# Minibinder variants against an HTH cro/C1-type domain-containing protein

Target, an HTH cro/C1-type domain-containing protein: MAPLDDHDPLLRNKSGTARDRDPAEPVEELEIEAAIGHNVRLLRLQQGLTVAETAARIGISKAMMSKIENAQTSCSLSTLALLAKGFDVPVTSLFRGADVERPAAFVKAGTGAAIVRNGTREGHEYQLLGSLRGEHKRLECLHVTLSEKSQTYPLFQHPGTEFIYMLEGVMDYSHSRSVYRLHPGDSLQIDGEGAHGPIDLVSLPIRFLSVIAFPDSQV

Starting binder: MEQPIMRMDENGYVYINIDGYEYKSKNPVEGMSEMIRLYFEFFEEYKKAYKAGLVDKLVHPDFVLIGR

Structure prediction before any mutation:
Amino acid sequence: MAPLDDHDPLLRNKSGTARDRDPAEPVEELEIEAAIGHNVRLLRLQQGLTVAETAARIGISKAMMSKIENAQTSCSLSTLALLAKGFDVPVTSLFRGADVERPAAFVKAGTGAAIVRNGTREGHEYQLLGSLRGEHKRLECLHVTLSEKSQTYPLFQHPGTEFIYMLEGVMDYSHSRSVYRLHPGDSLQIDGEGAHGPIDLVSLPIRFLSVIAFPDSQV
Amino acid sequence: MEQPIMRMDENGYVYINIDGYEYKSKNPVEGMSEMIRLYFEFFEEYKKAYKAGLVDKLVHPDFVLIGR
């Protein structure tokens, strides 16, 4: 029989069973619980067990077993020991792949954070399309809408490489000493150190994707 | 009013060239989104000063005039 250890040092909950996830918990703890849930589900399916059969073998409720598999709660050490014993695996098997989850950023269409609230009064809209954190924060992705002609939109210069993909409208786009007329489906990849930006909005509205790849951290 | 030129240097400082004036940001920024936000906040104040004929007296909390 598994020990009656009802404390989980990875969580602030005092119960000896799995608990509902606290939204204040660190992101790394959430990833561990997702890995545990995934591995528990795989082990159950590999052994041909239902959730109810597994719960009975482990000695926990069906509801708690379901929460564990779906990472909707955290497991105490005693619960992890019961799971490992019930599946006849080392407890370390429950953590398989926990430290290899690769980050991603998802932004649903139309939900990107607006950079400038008053920009729509000038006919400019810049939406952030998300970014990764830490050492993976090397791209900045923007969805740009220009809905009115304006003599106030700037040319830009910056370190890095910029990729532009035309989605709607027709514009003349300046880079360094060259001008490119962009139609939907056209793309342009430029050295950001050359002054660049729209210089004529030929057919409105203008929509394009802008992806900036900054150099590695510099001193 | 001429088309502004907005430049970020390799240390993240932002420069704005507009109507022969050059401004430098007091602090560096972290990426294009901050650069764009800073530009539009500056430009709102610049437009007010321009309409009032007071561009030569413009003082902005995030920028320092460094040339004309």

All structures and binding outcomes described here were predicted by computation rather than measured.

## The binder's N-terminal loop and first strand

Trial 1 made the mutation R7E, which was predicted to destabilize binding. Both arginine and glutamate at this strand position lay against target Q157, while binder F43 lost its contact with target T152. The charge reversal may have been unfavorable, though no salt bridge was broken. The starting binder remained the working design.

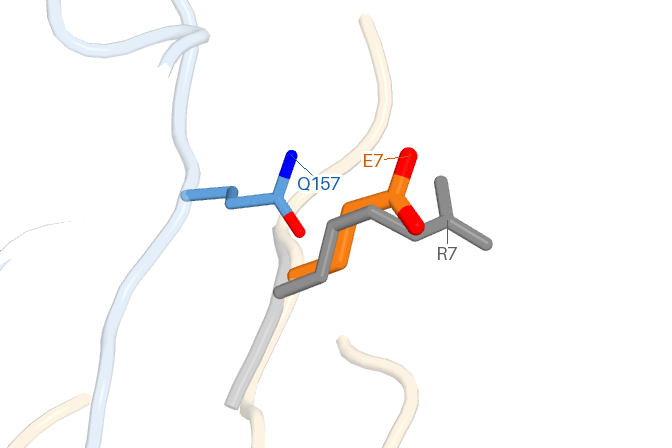
R7E beside target Q157, with the old side chain in gray, the new one in orange and the target in blue. Each close-up shows one of several predicted models, with close polar atoms joined by dashes; some don't hold up in repeat predictions, and the text doesn't count them.

In trial 2, the E2I variant's modelled affinity was on par with the working design. Neither side chain at this loop position held a lasting contact with the target, so the added hydrophobic surface probably had nothing to cover. The mutation was not kept.

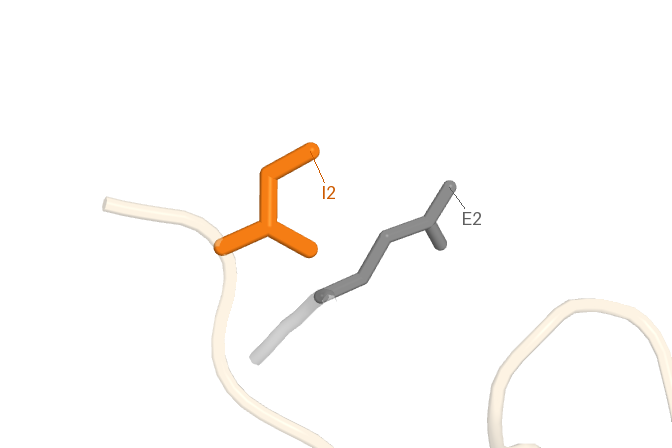
E2I, with the old binder laid onto the new pose and no target residue close enough to draw.

For D9N, in trial 3, the computed interface was likely as good as the working design's. Aspartate and asparagine on the strand each only grazed target P159, suggesting that the negative charge contributed little. D9 was retained.

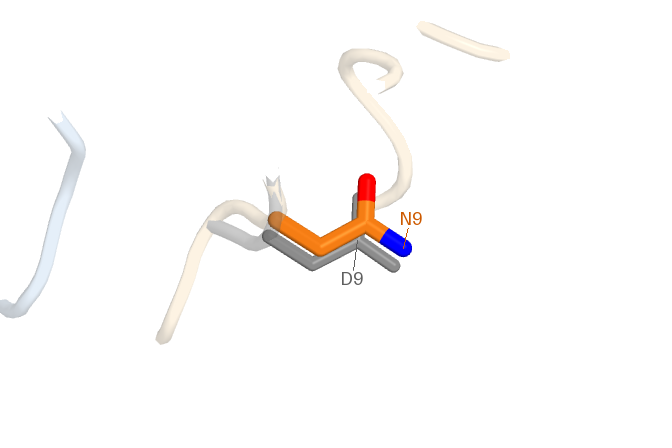
D9N, with no target residue near enough to show.

Trial 4 introduced P4L, and the prediction was neutral for binding. Leucine gave up the loop proline's contacts with target T152 and P154 but preserved the backbone-to-backbone hydrogen bond with target L155. The main chain seemed to matter more here than the side chain, and P4 stayed.

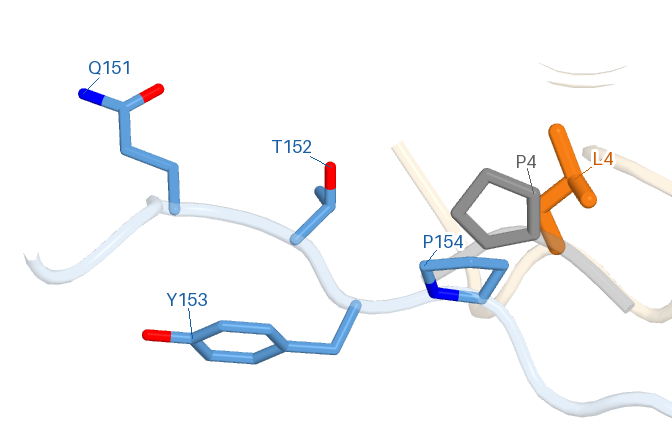
P4L alongside target Q151, T152, Y153 and P154.

In trial 5, the predicted affinity of I5E fell far below that of the working design. Isoleucine on the strand had only brushed target L155 and Q157, whereas glutamate rested against L155. Placing a carboxylate against a hydrophobic side chain may have been costly, as may losing a β-branched residue that favors strand geometry. The mutation was dropped.

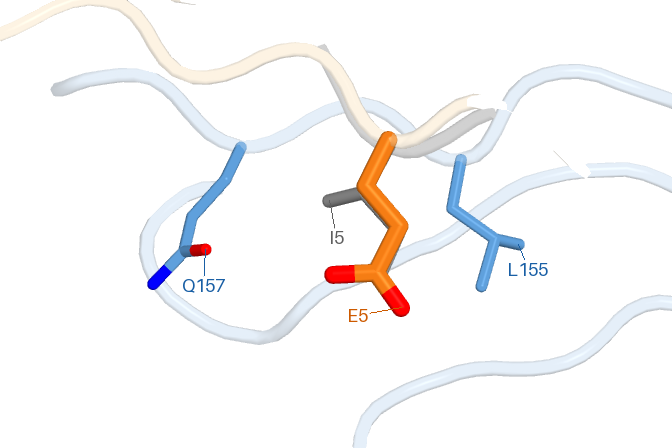
I5E beside target L155 and Q157.

## The loops beside the strand and helix

The interface computed for G31L, in trial 6, was likely far worse than the working design's. Glycine, just before the binder's first helix, had lightly touched target E140 and F214. The leucine variant could not be placed reliably on the target, so its contacts were uncertain. A bulky side chain may simply not have fitted, and G31 was retained.

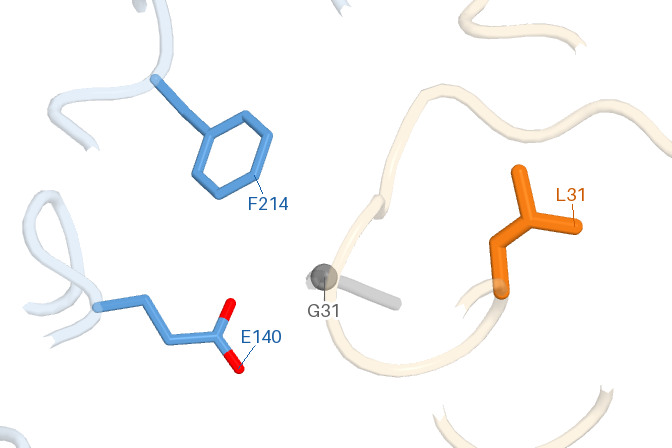
G31L laid onto the earlier design's pose, near target E140 and F214.

Trial 7 made the mutation E10S, which was predicted to stabilize binding. This loop residue just after the strand skimmed target P159 both before and after, and binder P4 lost its contact with target P154. These contacts did not explain the gain. E10S entered the working design.

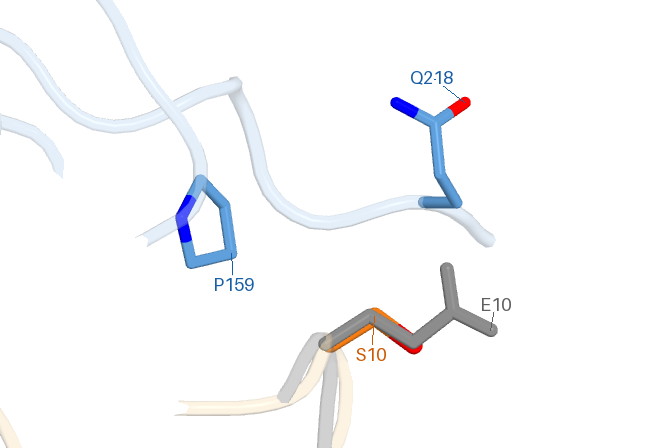
E10S with target P159 and Q218.

## The face of the binder's helix

In trial 8, the modelled affinity of F40S declined relative to the working design. The phenylalanine ring had rested on target V116 and Y126, while serine made no persistent contact. Binder Y39 also lost its hydrogen bond to the target T152 backbone, although binder S33 gained one to target E140. Uncovering a hydrophobic patch was the likely cost, and F40 stayed.

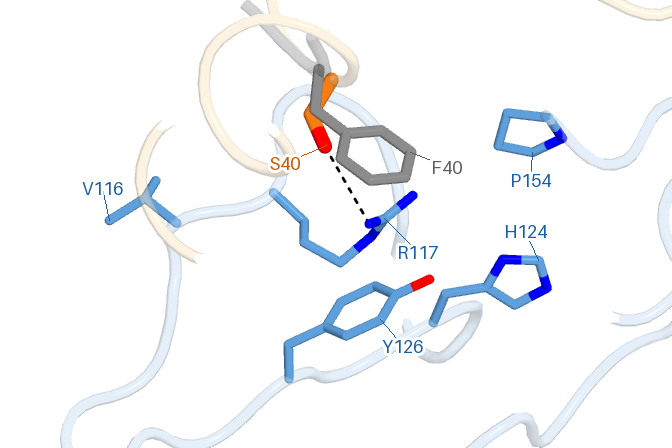
F40S among target V116, R117, H124, Y126 and P154.

For F43M, in trial 9, the predicted interface was about equal to the working design's. Methionine lost the ring's contact with target T152, while binder P4 picked up a contact with that same threonine. The aromatic contact appeared to be either minor or compensated. The mutation was not carried forward.

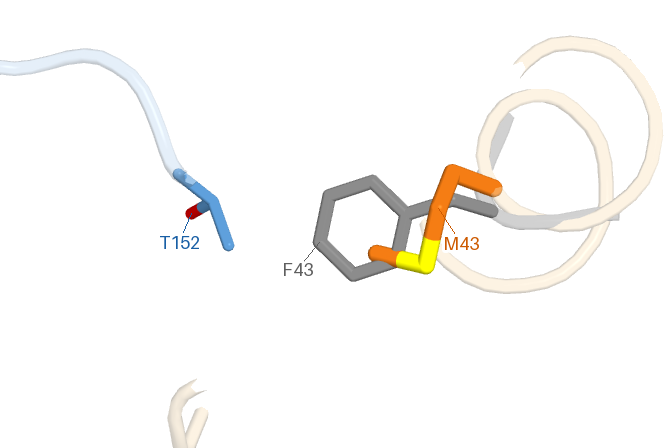
F43M near target T152.

Trial 10 introduced S33N, and the prediction was destabilizing for binding. Serine, early in the helix, had nestled against target I115 and L128, with its backbone hydrogen-bonded to target E140. Asparagine kept the latter two contacts but lost I115. Further along, binder Y39 lost its hydrogen bond to the target T152 backbone, and binder F40 parted from target V116. The larger side chain may have shifted how the helix sat, and S33 was retained.

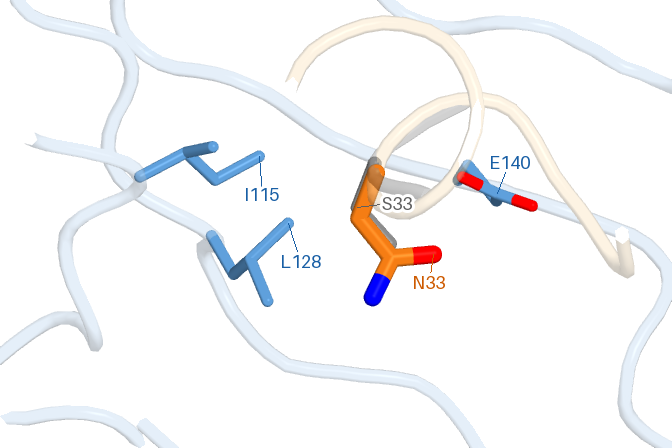
S33N with target I115, L128 and E140.

In trial 11, the R37T variant's computed affinity matched the working design. Both residues made only glancing contact with target I115, so the long, charged arginine seemed dispensable. Binder I5 gained a contact with target Q157 without evident benefit. The mutation was not kept.

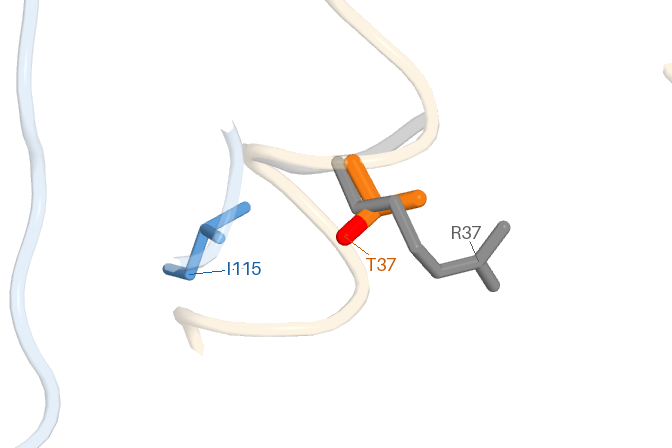
R37T beside target I115.

## The strand pairing

The interface predicted for M6V, in trial 12, was likely better than the working design's. Valine preserved methionine's backbone hydrogen bonds with target L155 and Q157 and its contact with target F156, and it also reached target P154. Binder Q3 and P4 gained contacts with that proline too, and Q3 formed a hydrogen bond to the target P198 backbone. In exchange, binder M8 left target P159, and binder Y39 lost its bond to the target T152 backbone. Valine's compact shape and preference for strands may have improved the pairing. M6V joined E10S in the working design.

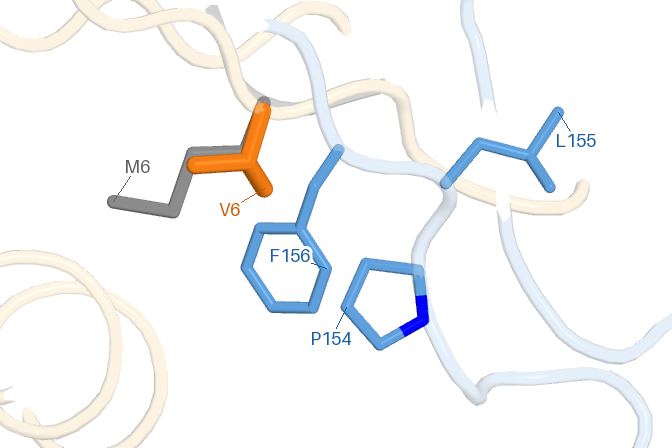
M6V against target P154, L155 and F156.

Trial 13 applied R7E to this working design, and it was predicted to destabilize binding. Position 7 still touched target Q157, but binder I5, V6 and M8 lost their contacts with target Q157, P154 and F214, respectively. Together with trial 1, this suggested that glutamate suited the site less well than arginine in either background. R7 stayed.

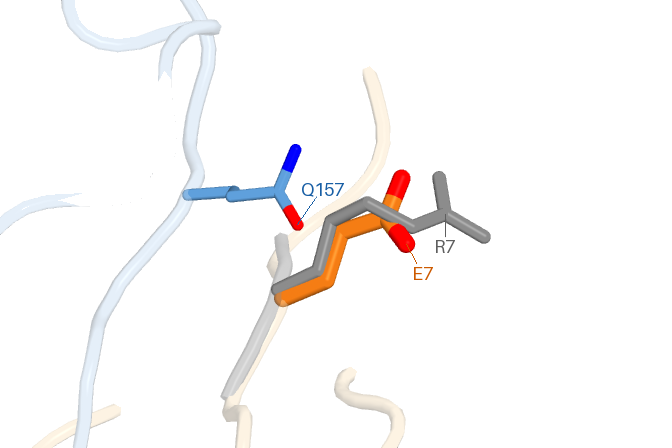
R7E next to target Q157.

## The start of the helix

In trial 14, the modelled affinity of M32K improved over the working design. Methionine had lain against target F156, H158 and I212, with a backbone hydrogen bond to target E140. Lysine kept all of these, and added a salt bridge with target E162 and hydrogen bonds to target H158 and H196. Elsewhere, binder I5 lost its contact with target Q157. Lysine plausibly suited this mixed pocket because its aliphatic stem covered the hydrophobic part while its amine met polar partners. M32K was carried forward.

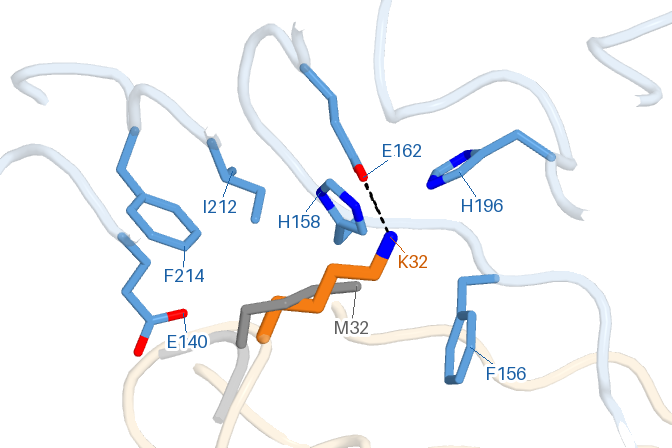
M32K among target F156, H158, E162, H196 and I212.

For K32L, in trial 15, the computed interface was likely far worse than the working design's. Leucine kept the backbone bond to target E140, still touched target H158 and I212, and reached target F214. It lost the salt bridge, both histidine hydrogen bonds and the contact with target F156. Among other shifts, binder E30 lost a salt bridge with target K137. Lost polar contacts and an awkward fit may have combined, and K32 was retained.

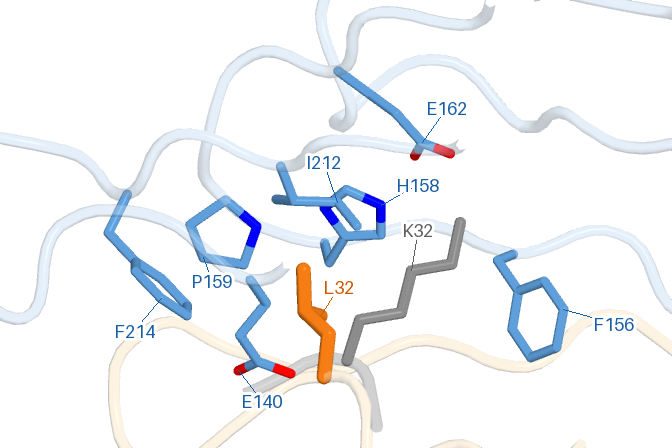
K32L with target F156, H158, E162, I212 and F214.

Trial 16 introduced K32V, and the prediction was neutral for binding. Valine touched the same target residues as leucine and likewise lacked lysine's polar side-chain bonds, so their loss alone could not explain trial 15. The smaller valine may have fitted more easily, and the salt bridge between binder E30 and target K137 survived this time. The contacts did not establish which difference mattered. K32 stayed.

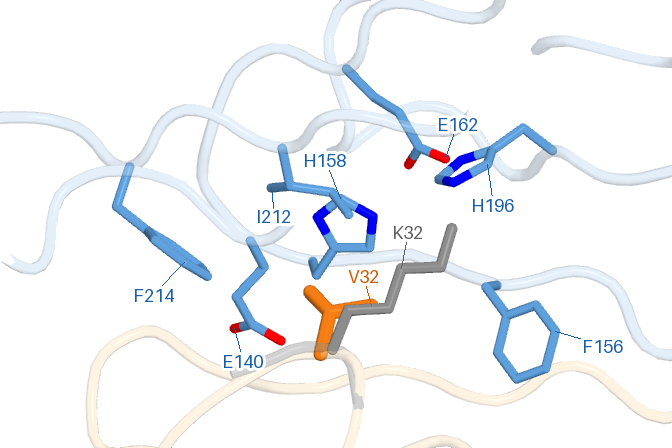
K32V with target F156, H158, E162, H196, I212 and F214.

In trial 17, the predicted affinity of G31S was on par with the working design. Where the loop glycine had only brushed target E140 and F214, serine formed a hydrogen bond to E140, with no net benefit. Set beside G31L, this suggested room for a small side chain but not a bulky one. The mutation was not kept.

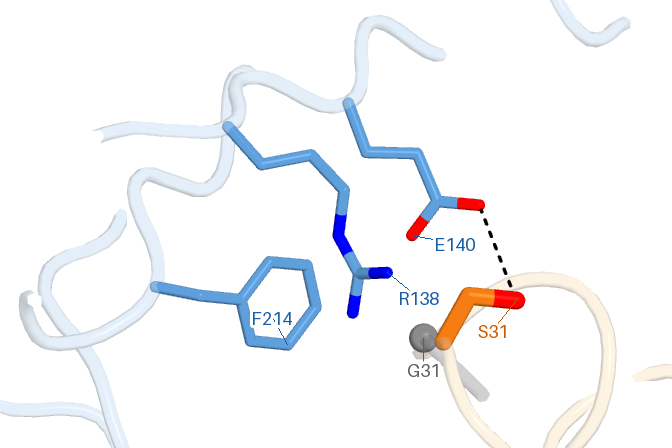
G31S near target R138, E140 and F214.

## The whole interface

The best design overall was M6V+E10S+M32K. It was predicted to bind far better than the starting binder, and its interface was modelled with confidence.

Final binder: MEQPIVRMDSNGYVYINIDGYEYKSKNPVEGKSEMIRLYFEFFEEYKKAYKAGLVDKLVHPDFVLIGR

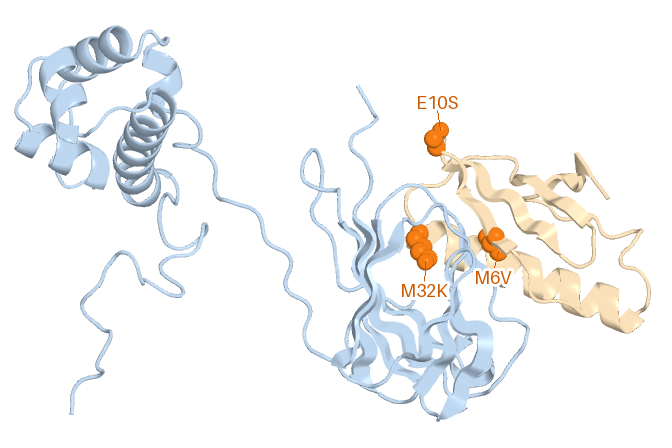
The final complex, with the target in pale blue, the binder in pale orange and the side chains of M6V+E10S+M32K as orange spheres.

The predictions favored a binder that paired its backbone with target L155 and Q157 through positions 4, 6 and 8, while binder Q3 hydrogen-bonded to the backbone of target Y153 and P198. Along this stretch of the binder, they preferred valine to methionine at 6, and preferred isoleucine at 5, arginine at 7 and serine at 10 to glutamate.

The helix carried most of the remaining interface. The predictions favored glycine or serine just before it at 31, lysine or valine in the pocket at 32, a small serine at 33, and an aromatic ring at 40 over target V116 and Y126. Binder M35, I36 and Y39 covered the target surface around P154 and F156, and binder E30 and K47 formed salt bridges with target K137 and E122, though none of these five was varied. Binder positions 2, 4, 9, 37 and 43 each tolerated the one substitution tried.

For predicted affinity, the binder residues most worth avoiding were glutamate at 5 and leucine at 31 or 32, followed by glutamate at 7 or 10, asparagine at 33 and serine at 40.